Engineer: What is the starting design, and how does it sit?

Analyst: It is an antibody Fv against the ribosomal silencing factor RsfS from Erysipelotrichaceae. All structures and binding outcomes here are computed, not measured.

Engineer: The target sequence is: MSELLNLVRHTLEEKLAENIVTIDIRNVNAYTDYYVICTAKNPRHANSLVEFVEKEVTKNGFDVRLREGERESTWVLIDINEVVVHIFTEDARNTYRLEALWADQPQETL

The starting Fv, numbered sequentially along each chain, is: VH: QVQLVQSGAEVKKPGASVKVSCKASGYTFTVDPINWMRQAPGQGLEWMGWILRFDGIATYADKFQGRVTFTLDTSISTAYMELSRLRSDDTAVYYCARDDDRENLGPAALAIWGQGTLVTVSS VL: DVVMTQSPLSLPVTLGQPASISCRSSQSLLSSDGNNMLHWYLQKPGQSPQLLIYLASNRLSGVPDRFSGSGSGTDFTLKISRVEAEDVGVYYCMQVWQLPFTFGQGTKLEIK

Predicted structure:
Amino acid sequence: MSELLNLVRHTLEEKLAENIVTIDIRNVNAYTDYYVICTAKNPRHANSLVEFVEKEVTKNGFDVRLREGERESTWVLIDINEVVVHIFTEDARNTYRLEALWADQPQETL
Amino acid sequence: QVQLVQSGAEVKKPGASVKVSCKASGYTFTVDPINWMRQAPGQGLEWMGWILRFDGIATYADKFQGRVTFTLDTSISTAYMELSRLRSDDTAVYYCARDDDRENLGPAALAIWGQGTLVTVSS
Amino acid sequence: DVVMTQSPLSLPVTLGQPASISCRSSQSLLSSDGNNMLHWYLQKPGQSPQLLIYLASNRLSGVPDRFSGSGSGTDFTLKISRVEAEDVGVYYCMQVWQLPFTFGQGTKLEIK
């Protein structure tokens, strides 16, 4: 498990993200190596999680390529090249079901 | 504000394909998917699927699986819907639509719609 | 698939009178967060659909307060307290609880 992946998962867990799932998508013609998908309690918590992840990964020498999502968004993301983190409210996660699209790829619940 | 502008009307023969474009203008870079719907003349709305704008992953309603393809060209903020092996019952107005993520409206609250593209399939 | 059933399908109304449109789902749309995963749209003649009510009961900004949504679980209602001429069109409910998303058949509101 890469240093970046471990750092991201630890940060999310410490900041109380729920149902953290890692999807290994290296075997499909994909944009990144891993998706990390988690649930935030509300949109403010989702944005706080993105801010903490960005702070921790940049402090440890990783570049953030992109952040997306407004302060009140039910779905936000942060792209750290090898890892893309998707953060949803519970309802948005159930609606979009991003991890189900990759159900035949290796997945690990934290 | 964000607008979705679609390509013009198309007339096709059975067995052909059609590709409809949906160009976003204004502030449009978000994670929210572009949804595609259609509406046959005098009929109701039907959800065809969506494409995630960030990574281009598409989900299709089972009815269209294997005949429809959604794509994106993010460099020009444009989504595409291509429907193949057209039949006469594919005659419809096709719409793209998305959420307005400036408010917490909940998932798939389609606040922004394209103007529609009439596709007529006739022999 | 979740089936959405609207009634009535045709609704002639006298100007200034109330209107009520029912939408029933084949499954509960109530999420674990307590939200009813259903939206209401109006398609005016010759126009694209427009969002009116989100999550069953919340009026979109700019929508007149004569429109209201209610219901929970499987039974939902859109009400117009006093119908105006600009309310003419076809009303659709849409469930967003599970894929594929599905619409009701539509209710055509006309002034008689």

Analyst: Heavy-chain CDR-H1 and CDR-H2 cover the target's strands around W75 and L77. Heavy-chain P33, W50 and P107 surround target Y96 on a helix, while the light chain meets target E90, D91 and T95.

Engineer: Does heavy-chain F54->Y/P107->E leave affinity intact?

Analyst: Yes, predicted affinity is about the same, so the start remains the reference, our best design so far. In CDR-H2, Y54 hydrogen-bonds to target R65 and D79 but leaves target Y31. In CDR-H3, E107 bonds to target T74 and Y96. Hydrogen bonds lost from heavy-chain D99 and light-chain V96 may offset these gains.

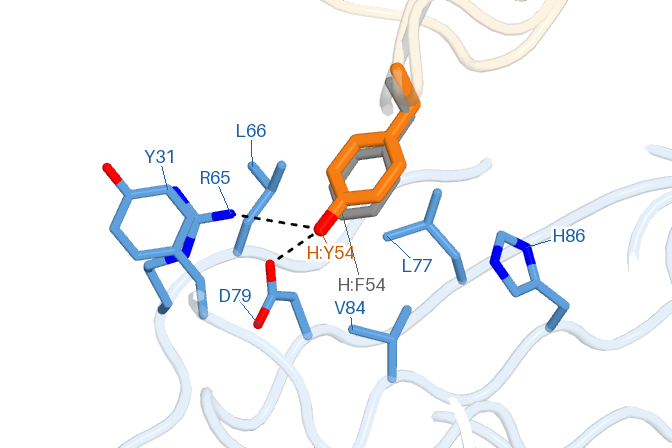
Heavy-chain F54->Y, old side chain gray and new orange, with target residues including R65 and D79 in blue. Each close-up shows one of several predicted models, with close polar atoms joined by dashes; the description keeps to bonds found in a majority of the models.

Engineer: Is heavy-chain P33->W/light-chain S31->N an improvement?

Analyst: No, it is a predicted step backward. Heavy-chain P33 rested against target Y96, and light-chain S31 hydrogen-bonded to target D91. Neither replacement can be placed reliably, so the contacts cannot explain the decline.

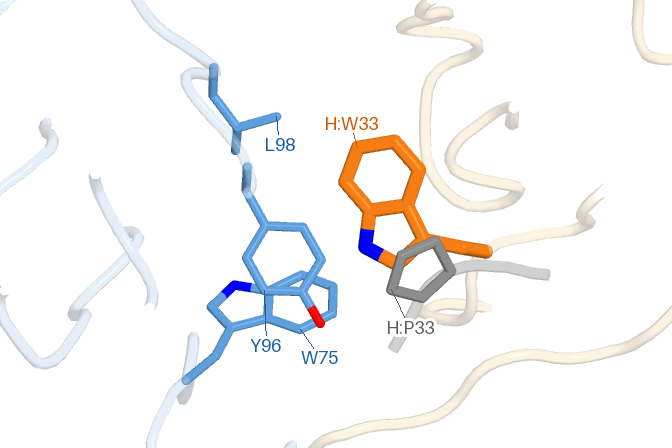
Heavy-chain P33->W with target W75, Y96 and L98.

Engineer: Comment on whether heavy-chain V31->Y favours binding.

Analyst: It is predicted neither to help nor to hurt. This CDR-H1 valine lies against target E68, W75 and L77. Tyrosine trades the latter two for contact with target G69 and a hydrogen bond to S73, apparently an even exchange.

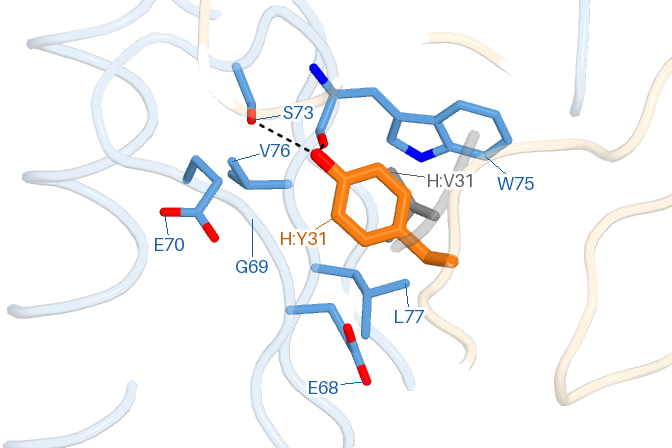
Heavy-chain V31->Y with target E68, G69, S73 and W75.

Engineer: Were the binder to carry light-chain D33->E, how would it fare?

Analyst: Better, by prediction, and it becomes the reference. This CDR-L1 residue stays close to acidic target E90 and D91, but glutamate's extra carbon lets it hydrogen-bond to their backbone, which may outweigh the repulsion. Light-chain S32 also gains a bond to target E90.

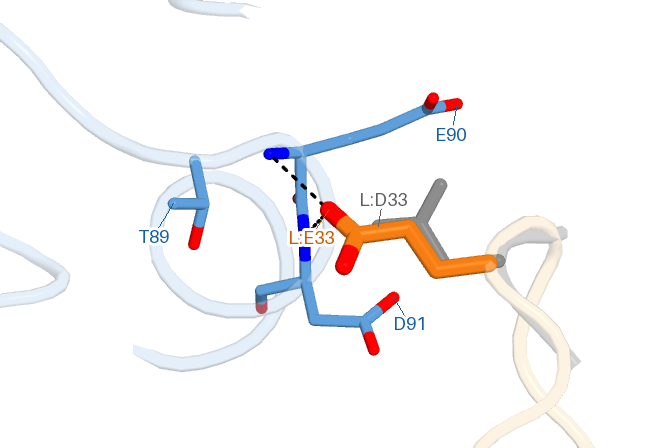
Light-chain D33->E with target T89, E90 and D91.

Engineer: How does light-chain L99->Q change affinity?

Analyst: It raises predicted affinity and is carried forward. The CDR-L3 leucine only grazed target T95, whereas glutamine hydrogen-bonds to the backbone of T95 and Y96. An amide seems to suit these polar groups, even though light-chain W97 loses contact with target N94.

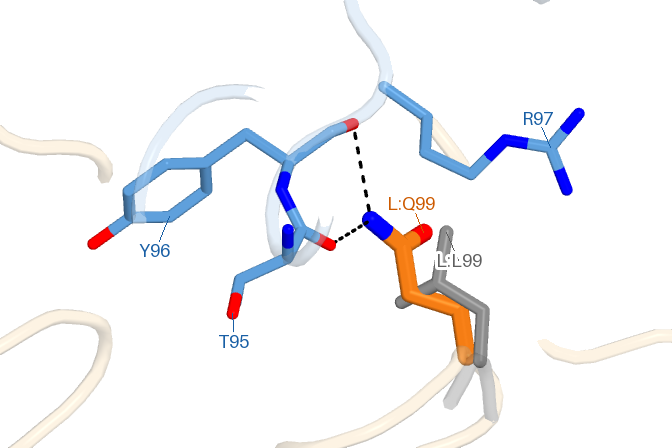
Light-chain L99->Q with target T95, Y96 and R97.

Engineer: Is heavy-chain F29->Y/D55->G/D99->P neutral?

Analyst: Yes, it is modelled as neutral, and the reference stands. The heavy chain gives up packing on target E70 and hydrogen bonds to Y35 and Y96, respectively, keeping only glancing contacts at these positions. Light-chain W97 may compensate by engaging target D91 and N94.

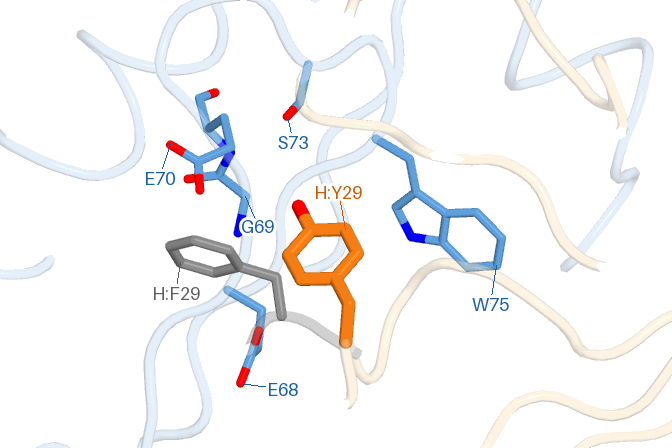
Heavy-chain F29->Y with target E68, G69, E70 and S73.

Engineer: Does heavy-chain V31->K/F54->V/D55->M leave affinity intact?

Analyst: Yes, computed affinity holds, and the reference stays. Lysine keeps valine's contacts and adds a bond to the target W75 backbone. The smaller heavy-chain V54 abandons phenylalanine's broad patch for target H86, while methionine swaps a hydrogen bond for packing on target Y35, H86, L98 and W102. Heavy-chain R53 also forms a salt bridge with target E68, so gains plausibly balance losses.

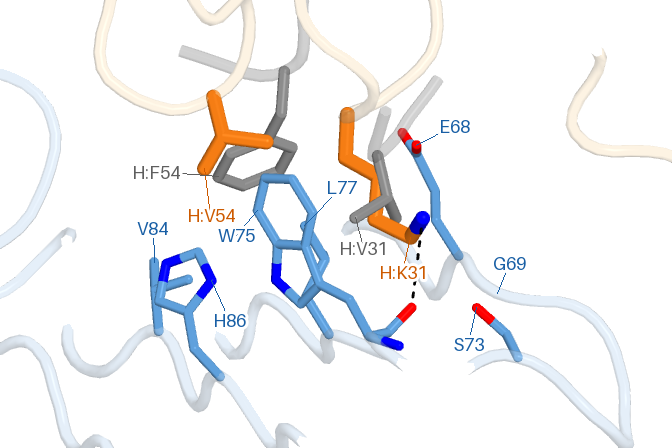
Heavy-chain V31->K/F54->V with target E68, W75, L77 and H86.

Engineer: Does heavy-chain N104->H improve on the reference?

Analyst: No, the predictions are roughly equal. The CDR-H3 asparagine skims the target, while histidine lies against target E72 and bonds to its backbone. The contacts do not explain why this brings no gain.

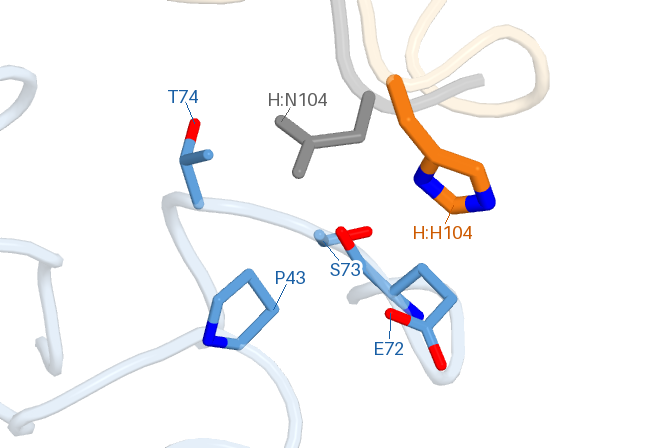
Heavy-chain N104->H with target P43, E72 and T74.

Engineer: Does heavy-chain F54->Y/D101->L favour or disfavour binding?

Analyst: Neither, as modelled. Tyrosine again hydrogen-bonds to target D79 but loses V84. Leucine removes a negative charge near target E70, meets W75 and bonds through its backbone to S73. These changes look helpful, yet the reference holds.

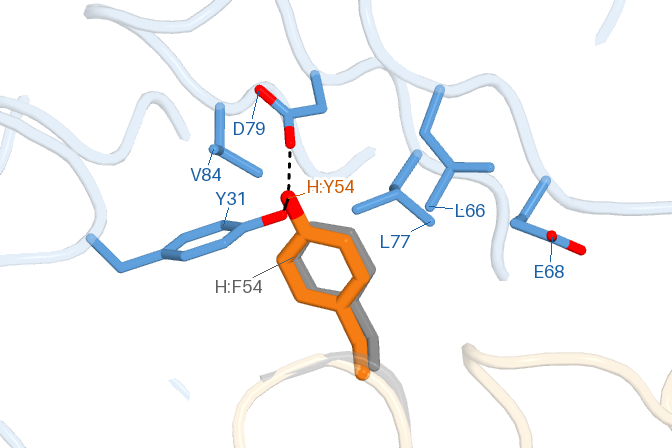
Heavy-chain F54->Y with target Y31, L66, L77 and D79.

Engineer: How would the binder fare with heavy-chain V31->I?

Analyst: It is expected to be on par with the reference. Isoleucine loses valine's contacts with target E68 but preserves the hydrophobic packing on W75 and L77, which may suffice.

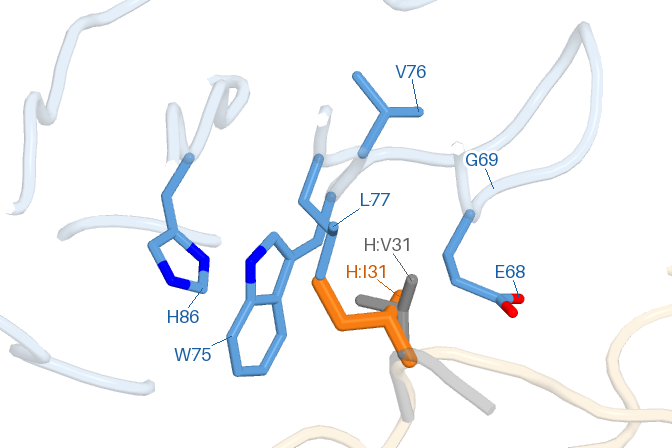
Heavy-chain V31->I with target E68, W75 and L77.

Engineer: How does heavy-chain F29->Y/D55->G change affinity?

Analyst: Predicted affinity rises, giving a new reference. Heavy-chain Y29 exchanges packing on target E70 for a backbone-to-backbone bond with G69. Glycine surrenders the bond to target Y35 but may let CDR-H2 settle differently, as heavy-chain R53 now pairs with target E68. Neither substitution can be credited alone. The earlier trial that also included heavy-chain D99->P was neutral, suggesting that proline cancelled the benefit.

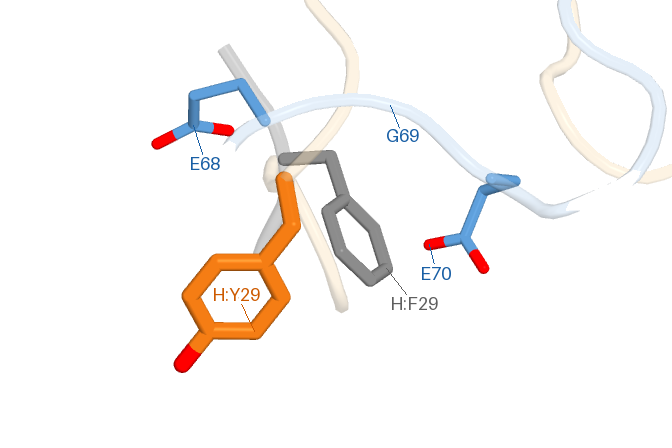
Heavy-chain F29->Y with target E68, G69 and E70.

Engineer: Is heavy-chain Y29->F/F54->H/light-chain W97->Y neutral?

Analyst: No, it is predicted to be beneficial, and all three are kept. Heavy-chain H54 hydrogen-bonds to target Y31 and D79 while contacting L66, L77 and V84, so a polar ring may suit this mixed patch. Heavy-chain F29 retains the bond to target G69, which evidently needs no tyrosine, and regains E70. Light-chain Y97 largely lets go of target N94. Their separate contributions are unresolved.

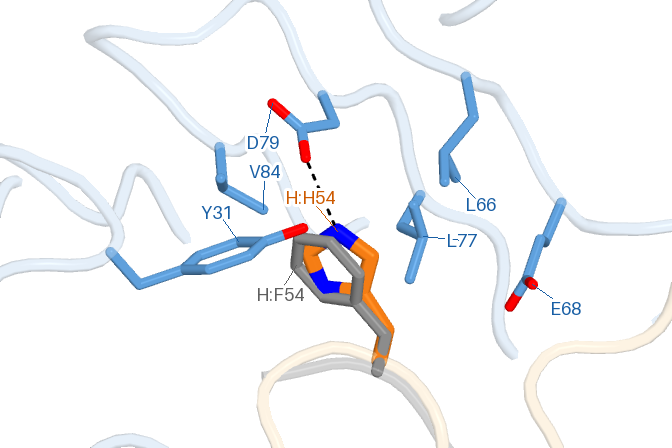
Heavy-chain F54->H with target Y31, L66, L77, D79 and V84.

Engineer: Does heavy-chain D101->Y/P107->Y/light-chain V96->L leave affinity intact?

Analyst: No, predicted affinity drops. Heavy-chain Y101 gains packing on target E70, but Y107 loses proline's contacts with target A92, T95 and Y96 while reaching T74. Light-chain L96 loses the backbone bond to target T95. A loosened hold on the helix is a plausible cause.

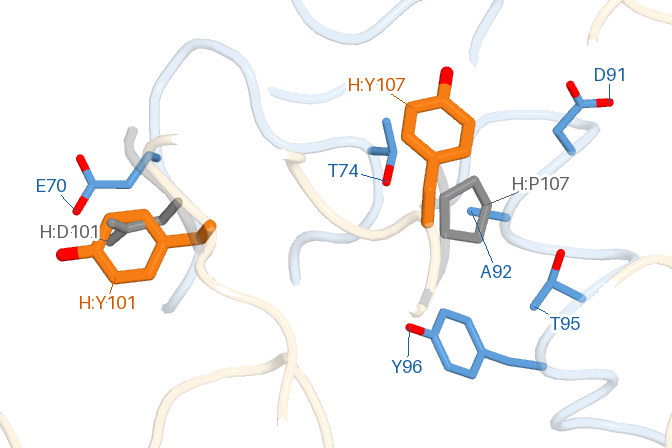
Heavy-chain D101->Y/P107->Y with target E70, T74, D91 and Y96.

Engineer: Is heavy-chain V31->Y/R53->S/P107->D an improvement?

Analyst: No, it is computed to be worse. Tyrosine leaves target W75, V76 and L77, and serine forfeits the salt bridge to E68. Aspartate bonds to target T74 and A92 but loses D91. The tyrosine alone was neutral in an earlier background, which tentatively points to the other substitutions.

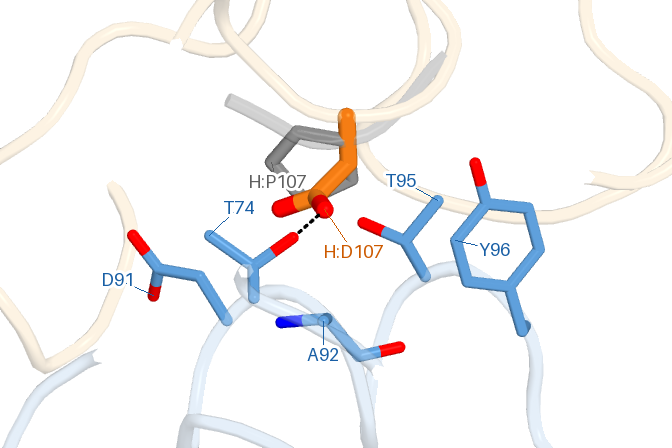
Heavy-chain P107->D with target T74, D91, A92 and Y96.

Engineer: Which design ranks highest overall?

Analyst: The one with heavy-chain F54->H/D55->G and light-chain D33->E/W97->Y/L99->Q. It is predicted to bind far better than the start, with a confidently modelled interface.

Its sequence is: VH: QVQLVQSGAEVKKPGASVKVSCKASGYTFTVDPINWMRQAPGQGLEWMGWILRHGGIATYADKFQGRVTFTLDTSISTAYMELSRLRSDDTAVYYCARDDDRENLGPAALAIWGQGTLVTVSS VL: DVVMTQSPLSLPVTLGQPASISCRSSQSLLSSEGNNMLHWYLQKPGQSPQLLIYLASNRLSGVPDRFSGSGSGTDFTLKISRVEAEDVGVYYCMQVYQQPFTFGQGTKLEIK

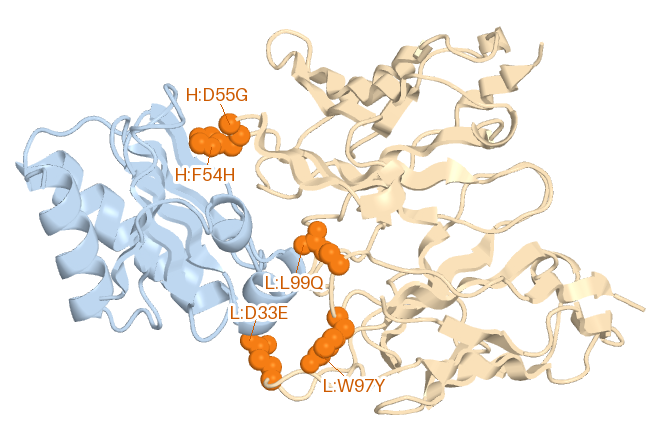
The final complex, target pale blue and binder pale orange, with side chains that differ from the start as orange spheres.

Engineer: What does this target want from a binder?

Analyst: Along the target's E90 to Y96 stretch, the predictions favour polar side chains long enough to reach backbone groups. Light-chain E33 and Q99 are the clearest cases, each tried alone. Around them, light-chain S31 and N35 bond to target D91, and heavy-chain P33, W50 and P107 enclose target Y96.

Over the strands, they favour a combination: a polar ring at heavy-chain 54, glycine at 55, and arginine at 53 facing target E68. Heavy-chain 31 tolerates varied side chains.

They disfavour combinations that put bulky aromatics in place of heavy-chain P33 or P107, or that remove R53, and proline at heavy-chain 99 appears costly. Extra contacts alone, as at heavy-chain 104, need not improve predicted binding.